A nanobody against a HicB-like antitoxin

The target is a HicB-like antitoxin domain protein from Planctomycetota, with the sequence MIRYKAGYKYVDGGVHAQVMDFPAAITCGQDLSEARRLLTVALLDVAETRLELGQSLPLPNPQVSDPEMDIEEPVYLHLSVSTEMEENLAGEIAS

The starting nanobody is QVQLVESGGGLVQAGGSLRLSCAASESLSSFFEMGWFRQAPGPEREFVATINVRRGRTYYRNSVKGRFTISRDNAKNTVYLQMNNMKPEDTAVYYCAASGPDELRPYGYPSYWGQGTQVTVSS

In silico complex, binder last:
Amino acid sequence: MIRYKAGYKYVDGGVHAQVMDFPAAITCGQDLSEARRLLTVALLDVAETRLELGQSLPLPNPQVSDPEMDIEEPVYLHLSVSTEMEENLAGEIAS
Amino acid sequence: QVQLVESGGGLVQAGGSLRLSCAASESLSSFFEMGWFRQAPGPEREFVATINVRRGRTYYRNSVKGRFTISRDNAKNTVYLQMNNMKPEDTAVYYCAASGPDELRPYGYPSYWGQGTQVTVSS
């Protein structure tokens, strides 16, 4: 489980959502509840794509902030629990 | 070295359609995500649509869902944005963007940008 920082901004037509320290995870929901849910799907999608290709994930950055976001809060990347957790995300481990 | 070139912008009446193209200088398989962002006067650049070029999953800004469609043509190294039922609020400079392996950018998003193409919707 890796902790990133989500940002949400109320916009015309819904709620913009982005993982600020993993910004390829980006989506929009019709309200905050949907935006939160869709953002966890987007985060897993972009992370699994990189891992399948042997690439590193971005390191969490607690300093990331955007004053244009209305809400900033933790968001978690949940990966399969297995022996692979012990090897964990080679080279990009740890936060 | 990676270049993204947008085309297909222009003037269209409200309710009309345009198709934007983004030609990449490399195979699309070199990227993770590609997508479209837009900048209107005043507001910050906003996400419009992205596609995971390997898995095909798409993401849209809610205000364009059902009107805009992102797609790709791997043989032409090109990503498209089909924009239907256009509205004056869609007026902006549209930028193609891509993420891919980049040893200098640990966040990986977007690592590459086109120069933009103007889209204007008149009423």

The site spans a target helix carrying Asp45, Thr49, Arg50 and Leu53, a strand running through Ile26 to Cys28, and nearby loops. The nanobody's CDR1 and CDR2 meet the helix, its framework covers the strand, and CDR3 reaches the loops. Numbering is sequential along each chain, with no antibody scheme applied. All structures and binding effects here come from computational prediction, not laboratory measurement. Each mutant changes the nanobody and is compared with the parent sequence, the best design up to that point.

With N52Y, in CDR2, predicted affinity decreases. Asn52 hydrogen-bonds to the target's Asp45 and Thr49, whereas tyrosine lies against Asp45 and Val46 and bonds to the backbone of Ala24. Other binder residues gain some packing, but apparently too little to replace the original polar contacts.

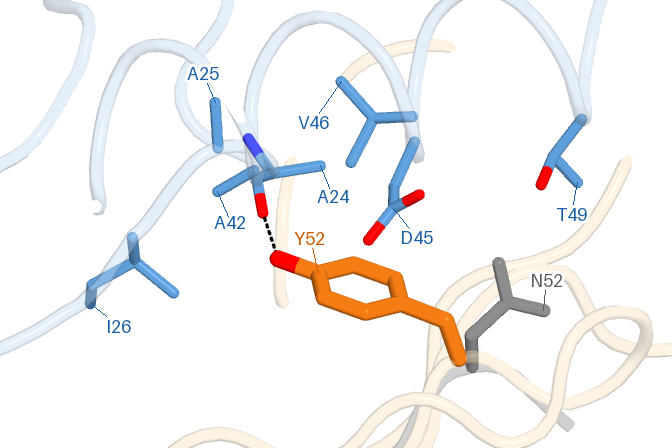
N52Y near target Ala24, Asp45, Val46 and Thr49, with the old side chain gray, the new one orange and target residues blue. These views use one predicted model apiece and draw its polar contacts as dashes; some don't hold up in repeat predictions, and the text doesn't count them.

F32Q, in CDR1, decreases predicted affinity sharply. The phenylalanine rests against the target's Arg50, Leu53 and Gln55, and without it the complex cannot be modelled reliably. A flexible amide is probably a poor substitute for that broad nonpolar face.

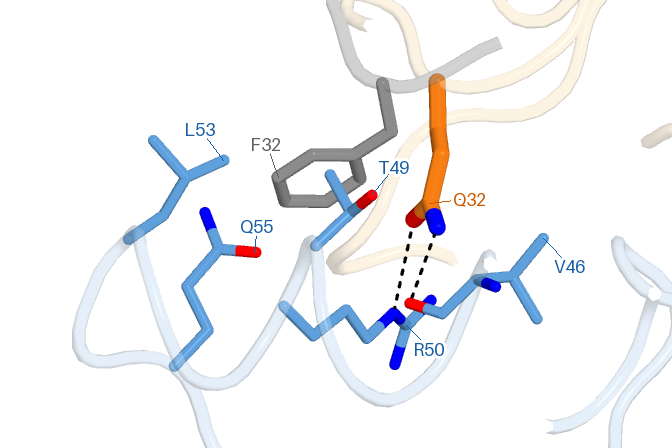
F32Q beside target Arg50, Leu53 and Gln55.

R57L, in CDR2, brings a large decrease in predicted affinity. Leucine still lies against the target's Asp45, as arginine does, so the likely cost is the loss of a positive charge beside that carboxylate.

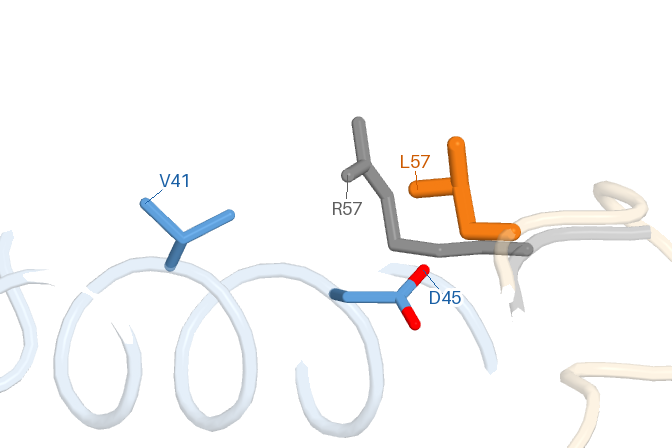
R57L with target Val41 and Asp45.

For T50S, also in CDR2, predicted affinity decreases steeply. Both threonine and serine only graze the target's Ile26, although the binder's Tyr109 loses its contact with target Ala24. These small differences do not explain so large an effect.

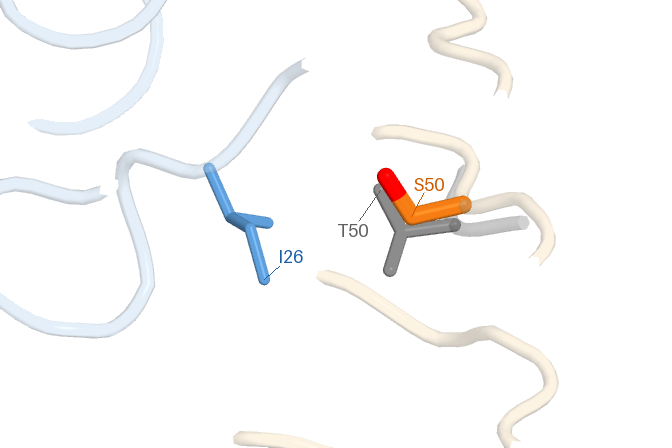
T50S next to target Ile26.

R54E greatly decreases predicted affinity. This CDR2 arginine lies along the target's Thr49 and Leu53, and the glutamate mutant has no dependable binding mode. The shorter side chain may lose that packing while bringing a negative charge near target Glu52.

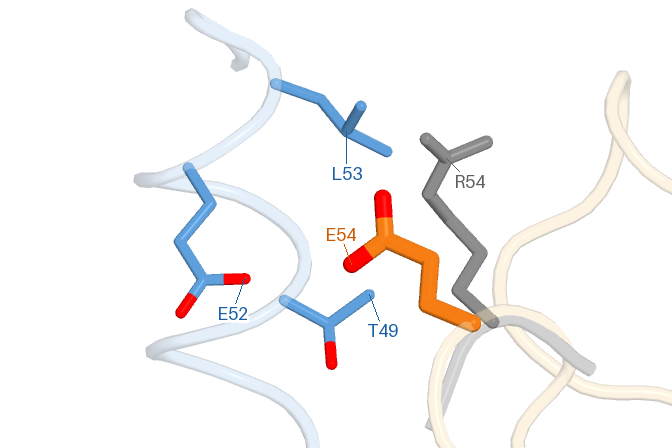
R54E overlaid on the parent pose, with target Thr49, Glu52 and Leu53.

Under Y109T, in CDR3, predicted affinity decreases markedly. The tyrosine covers Pro23 and Ala24 in a target loop, a small nonpolar patch that threonine is probably too short to reach. The mutant's placement is uncertain.

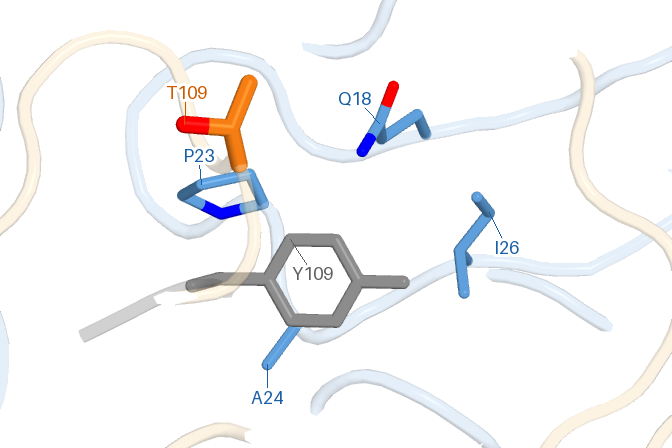
Y109T overlaid on the parent pose, near target Pro23 and Ala24.

R57Y produces a steep decrease in predicted affinity. Arginine's contact with the target's Asp45 gives way to a complex with no trustworthy arrangement. Tyrosine offers bulk and a hydroxyl but, like leucine, no positive charge.

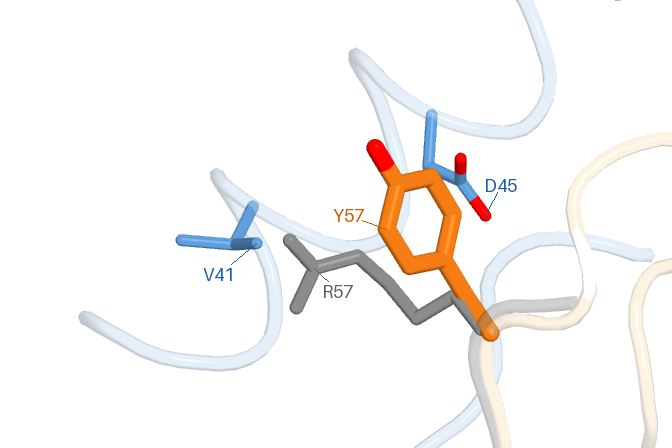
R57Y overlaid on the parent pose, with target Val41 and Asp45.

Predicted affinity decreases heavily with P101D, in CDR3. The proline sits against the target's Gln55, and the aspartate mutant does not dock convincingly. Proline restricts the backbone, so the change may disturb the loop's shape as well as this contact.

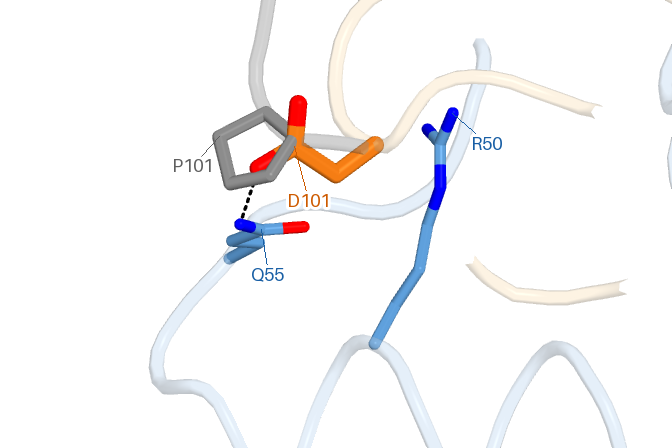
P101D near target Arg50 and Gln55.

With R55S, in CDR2, predicted affinity increases. Arg55 forms salt bridges with the target's Asp45, Glu48 and Glu52, while serine simply hydrogen-bonds to Asp45. Elsewhere, binder Asn52 now packs against Asp45, Asn62 against target Gly13, and Lys65 bonds to the backbone of target Cys28. Exposed salt bridges often contribute little, and the smaller residue may let the nanobody seat more closely. This mutant becomes the parent sequence.

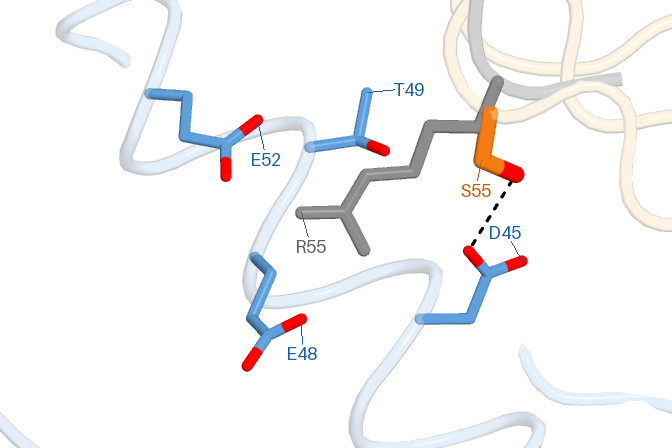
R55S with target Asp45, Glu48 and Glu52.

Y109I decreases predicted affinity by a wide margin. No reliable complex emerges once the ring over the target's Pro23 and Ala24 is gone. Isoleucine is nonpolar, which suggests that reach or shape matters here beyond hydrophobicity.

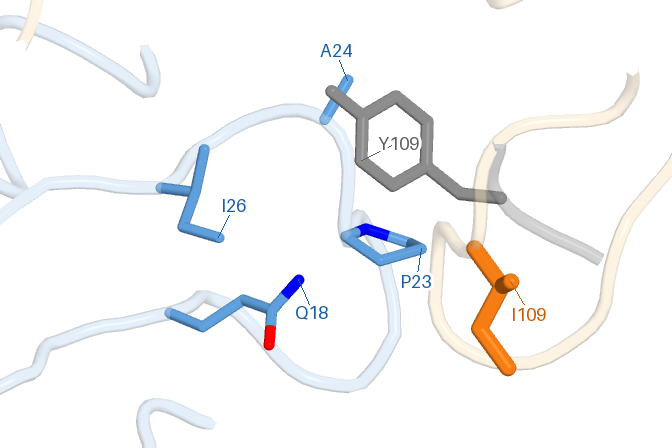
Y109I overlaid on the parent pose, beside target Pro23 and Ala24.

For N52Q, the decrease in predicted affinity is large. Glutamine keeps the hydrogen bond to the target's Thr49 but only packs against Asp45. Binder Ser55 also loses its bond to Asp45, and Asn62 leaves target Gly13, although Tyr107 gains contact with target Pro58. As with tyrosine, a longer side chain seems to upset the polar network around Asp45.

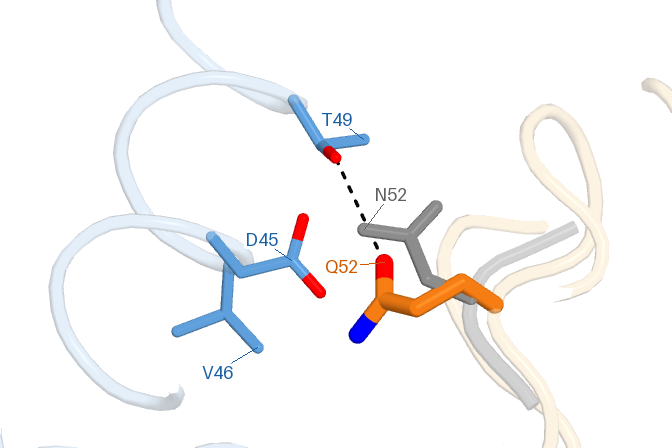
N52Q with target Asp45, Val46 and Thr49.

R54Y strongly decreases predicted affinity. The nanobody shifts on the target, and arginine's packing against Thr49 and Leu53 becomes a glancing contact with Val46, Thr49 and Arg50. Binder Asn62 also loses target Gly13. Taken with the glutamate mutant, this suggests a need for arginine's long, flexible chain, its charge, or both.

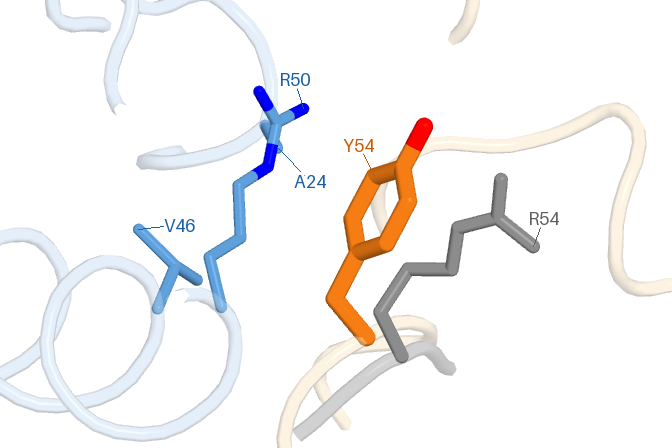
R54Y with the old binder overlaid on the new pose, near target Ala24, Val46 and Arg50.

With E33L, in CDR1, predicted affinity decreases drastically. Glu33 packs against the target's Val46 and forms a salt bridge with Arg50. Leucine might suit the valine but cannot pair with the arginine, which may be why no credible binding mode is found.

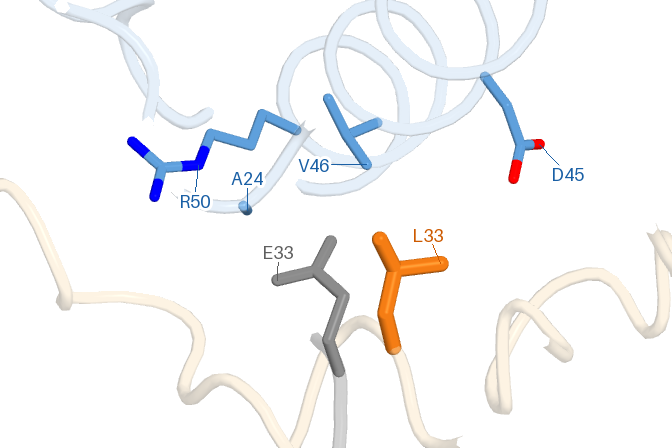
E33L beside target Val46 and Arg50.

Y109D leads to a large decrease in predicted affinity. The ring on the target's Pro23 and Ala24 is replaced by a short carboxylate, a poor chemical match for those residues, and the complex is again ill-defined.

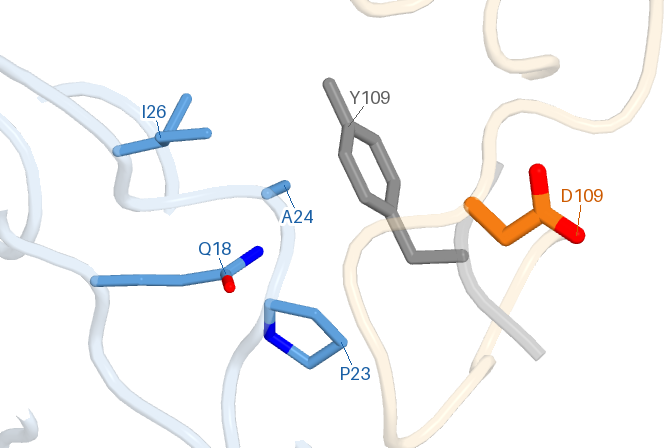
Y109D near target Pro23 and Ala24.

S99T, in CDR3, leaves predicted affinity essentially unchanged. Serine and threonine both just brush the target's Arg50, so the extra methyl group seems to have little to gain or disturb. The parent sequence keeps its serine.

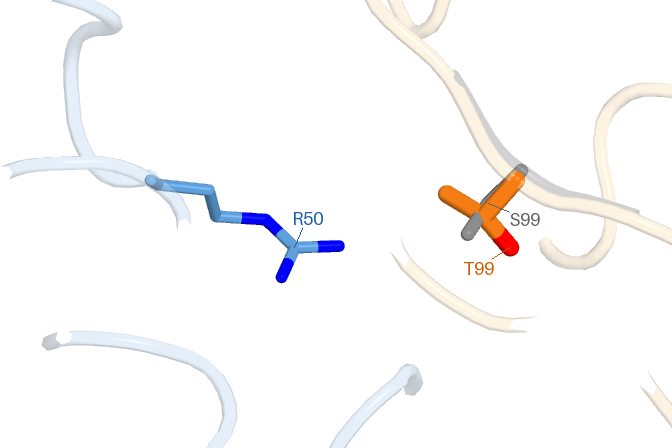
S99T next to target Arg50.

R57L, now in the Ser55 background, decreases predicted affinity sharply. In this parent sequence Arg57 both packs against the target's Asp45 and forms a salt bridge with it. Leucine cannot make that ion pair, and this time its position on the target is uncertain.

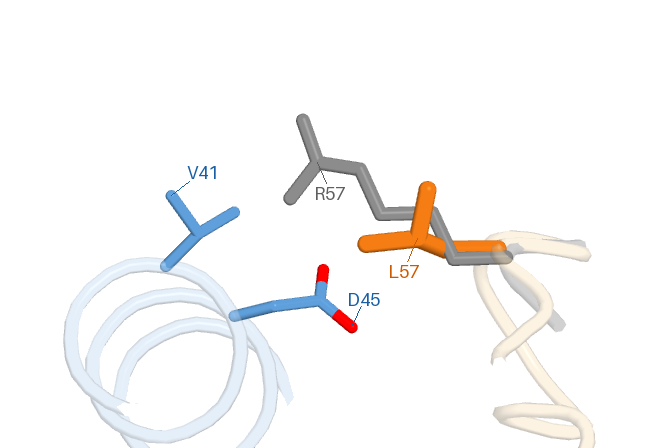
R57L in the Ser55 background, with target Val41 and Asp45.

With R57Q, predicted affinity decreases greatly. Glutamine can donate hydrogen bonds but cannot reproduce the salt bridge to the target's Asp45, and no stable placement is predicted. Leucine, tyrosine and glutamine differ in shape and polarity, so their shared lack of charge is the simplest explanation.

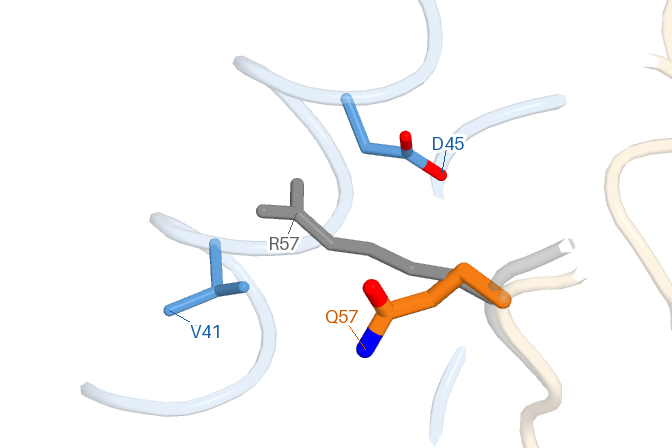
R57Q overlaid on the parent pose, with target Val41 and Asp45.

Y107N, in CDR3, increases predicted affinity. Neither tyrosine nor asparagine makes a persistent target contact, but the neighbouring binder residues gain some: Glu103 forms a salt bridge with target Arg50, and Leu104 packs against target Ser56 and Pro58. The effect therefore looks indirect, perhaps because losing the ring lets CDR3 settle differently. The change joins R55S in the parent sequence.

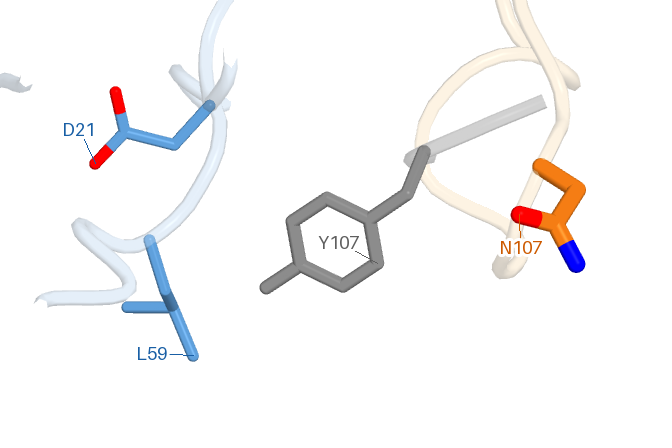
Y107N with target Asp21 and Leu59.

For Y109R, predicted affinity decreases. Arginine retains contact with the target's Pro23 but loses Ala24, and binder Leu104 comes away from target Pro58. Its long chain may partly stand in for the ring, consistent with a milder penalty than the shorter replacements incur, though those were made in earlier parent sequences.

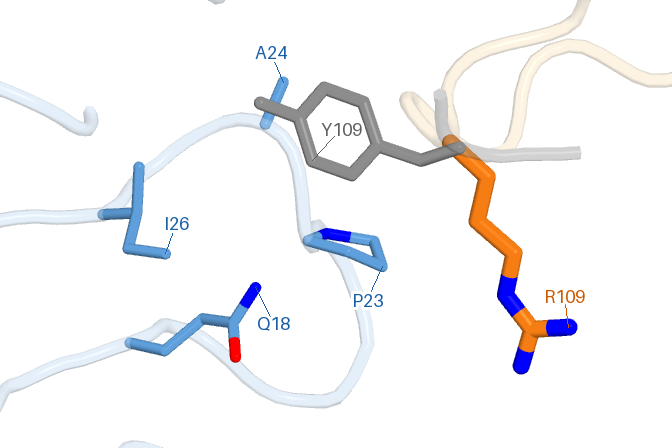
Y109R beside target Pro23 and Ala24.

The best design overall is R55S/Y107N, which has a confidently modelled interface and higher predicted affinity than the starting nanobody. Its sequence is QVQLVESGGGLVQAGGSLRLSCAASESLSSFFEMGWFRQAPGPEREFVATINVRSGRTYYRNSVKGRFTISRDNAKNTVYLQMNNMKPEDTAVYYCAASGPDELRPNGYPSYWGQGTQVTVSS

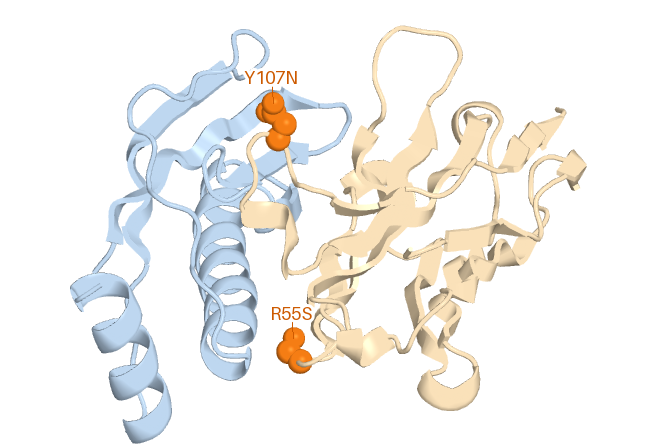
The final complex, with the target pale blue, the binder pale orange and the changed side chains of R55S/Y107N as orange spheres.

The predictions favor a binder that surrounds the target's Asp45 with compact hydrogen-bonding groups and keeps a positive charge nearby. In the final model, binder Asn52, Ser55 and Tyr59 all bond to Asp45, with Asn52 also bonding to Thr49, while Arg57 lies against Asp45 and target Val41. Farther along the helix, the favored partners are an aromatic ring at binder position 32 and arginine at 54 against Thr49 and Leu53, plus glutamates at 33 and 103 paired with target Arg50.

In CDR3, the models prefer tyrosine at 109 over target Pro23 and Ala24, proline over aspartate at 101, and asparagine over tyrosine at 107, which accompanies Leu104 packing against target Ser56 and Pro58. Binder Phe47, Asn62 and Lys65 hold the target's strand, though none was varied, and Thr50 is worth keeping despite its slight contact.

The changes to avoid, by these predictions, are lengthening the side chain at binder position 52, removing the rings at 32 or 109, and replacing the charged residues at 33, 54 or 57. Charge pairing is not favored everywhere, however, since at position 55 a small hydrogen-bonding serine does better than an arginine reaching across the target's acidic patch.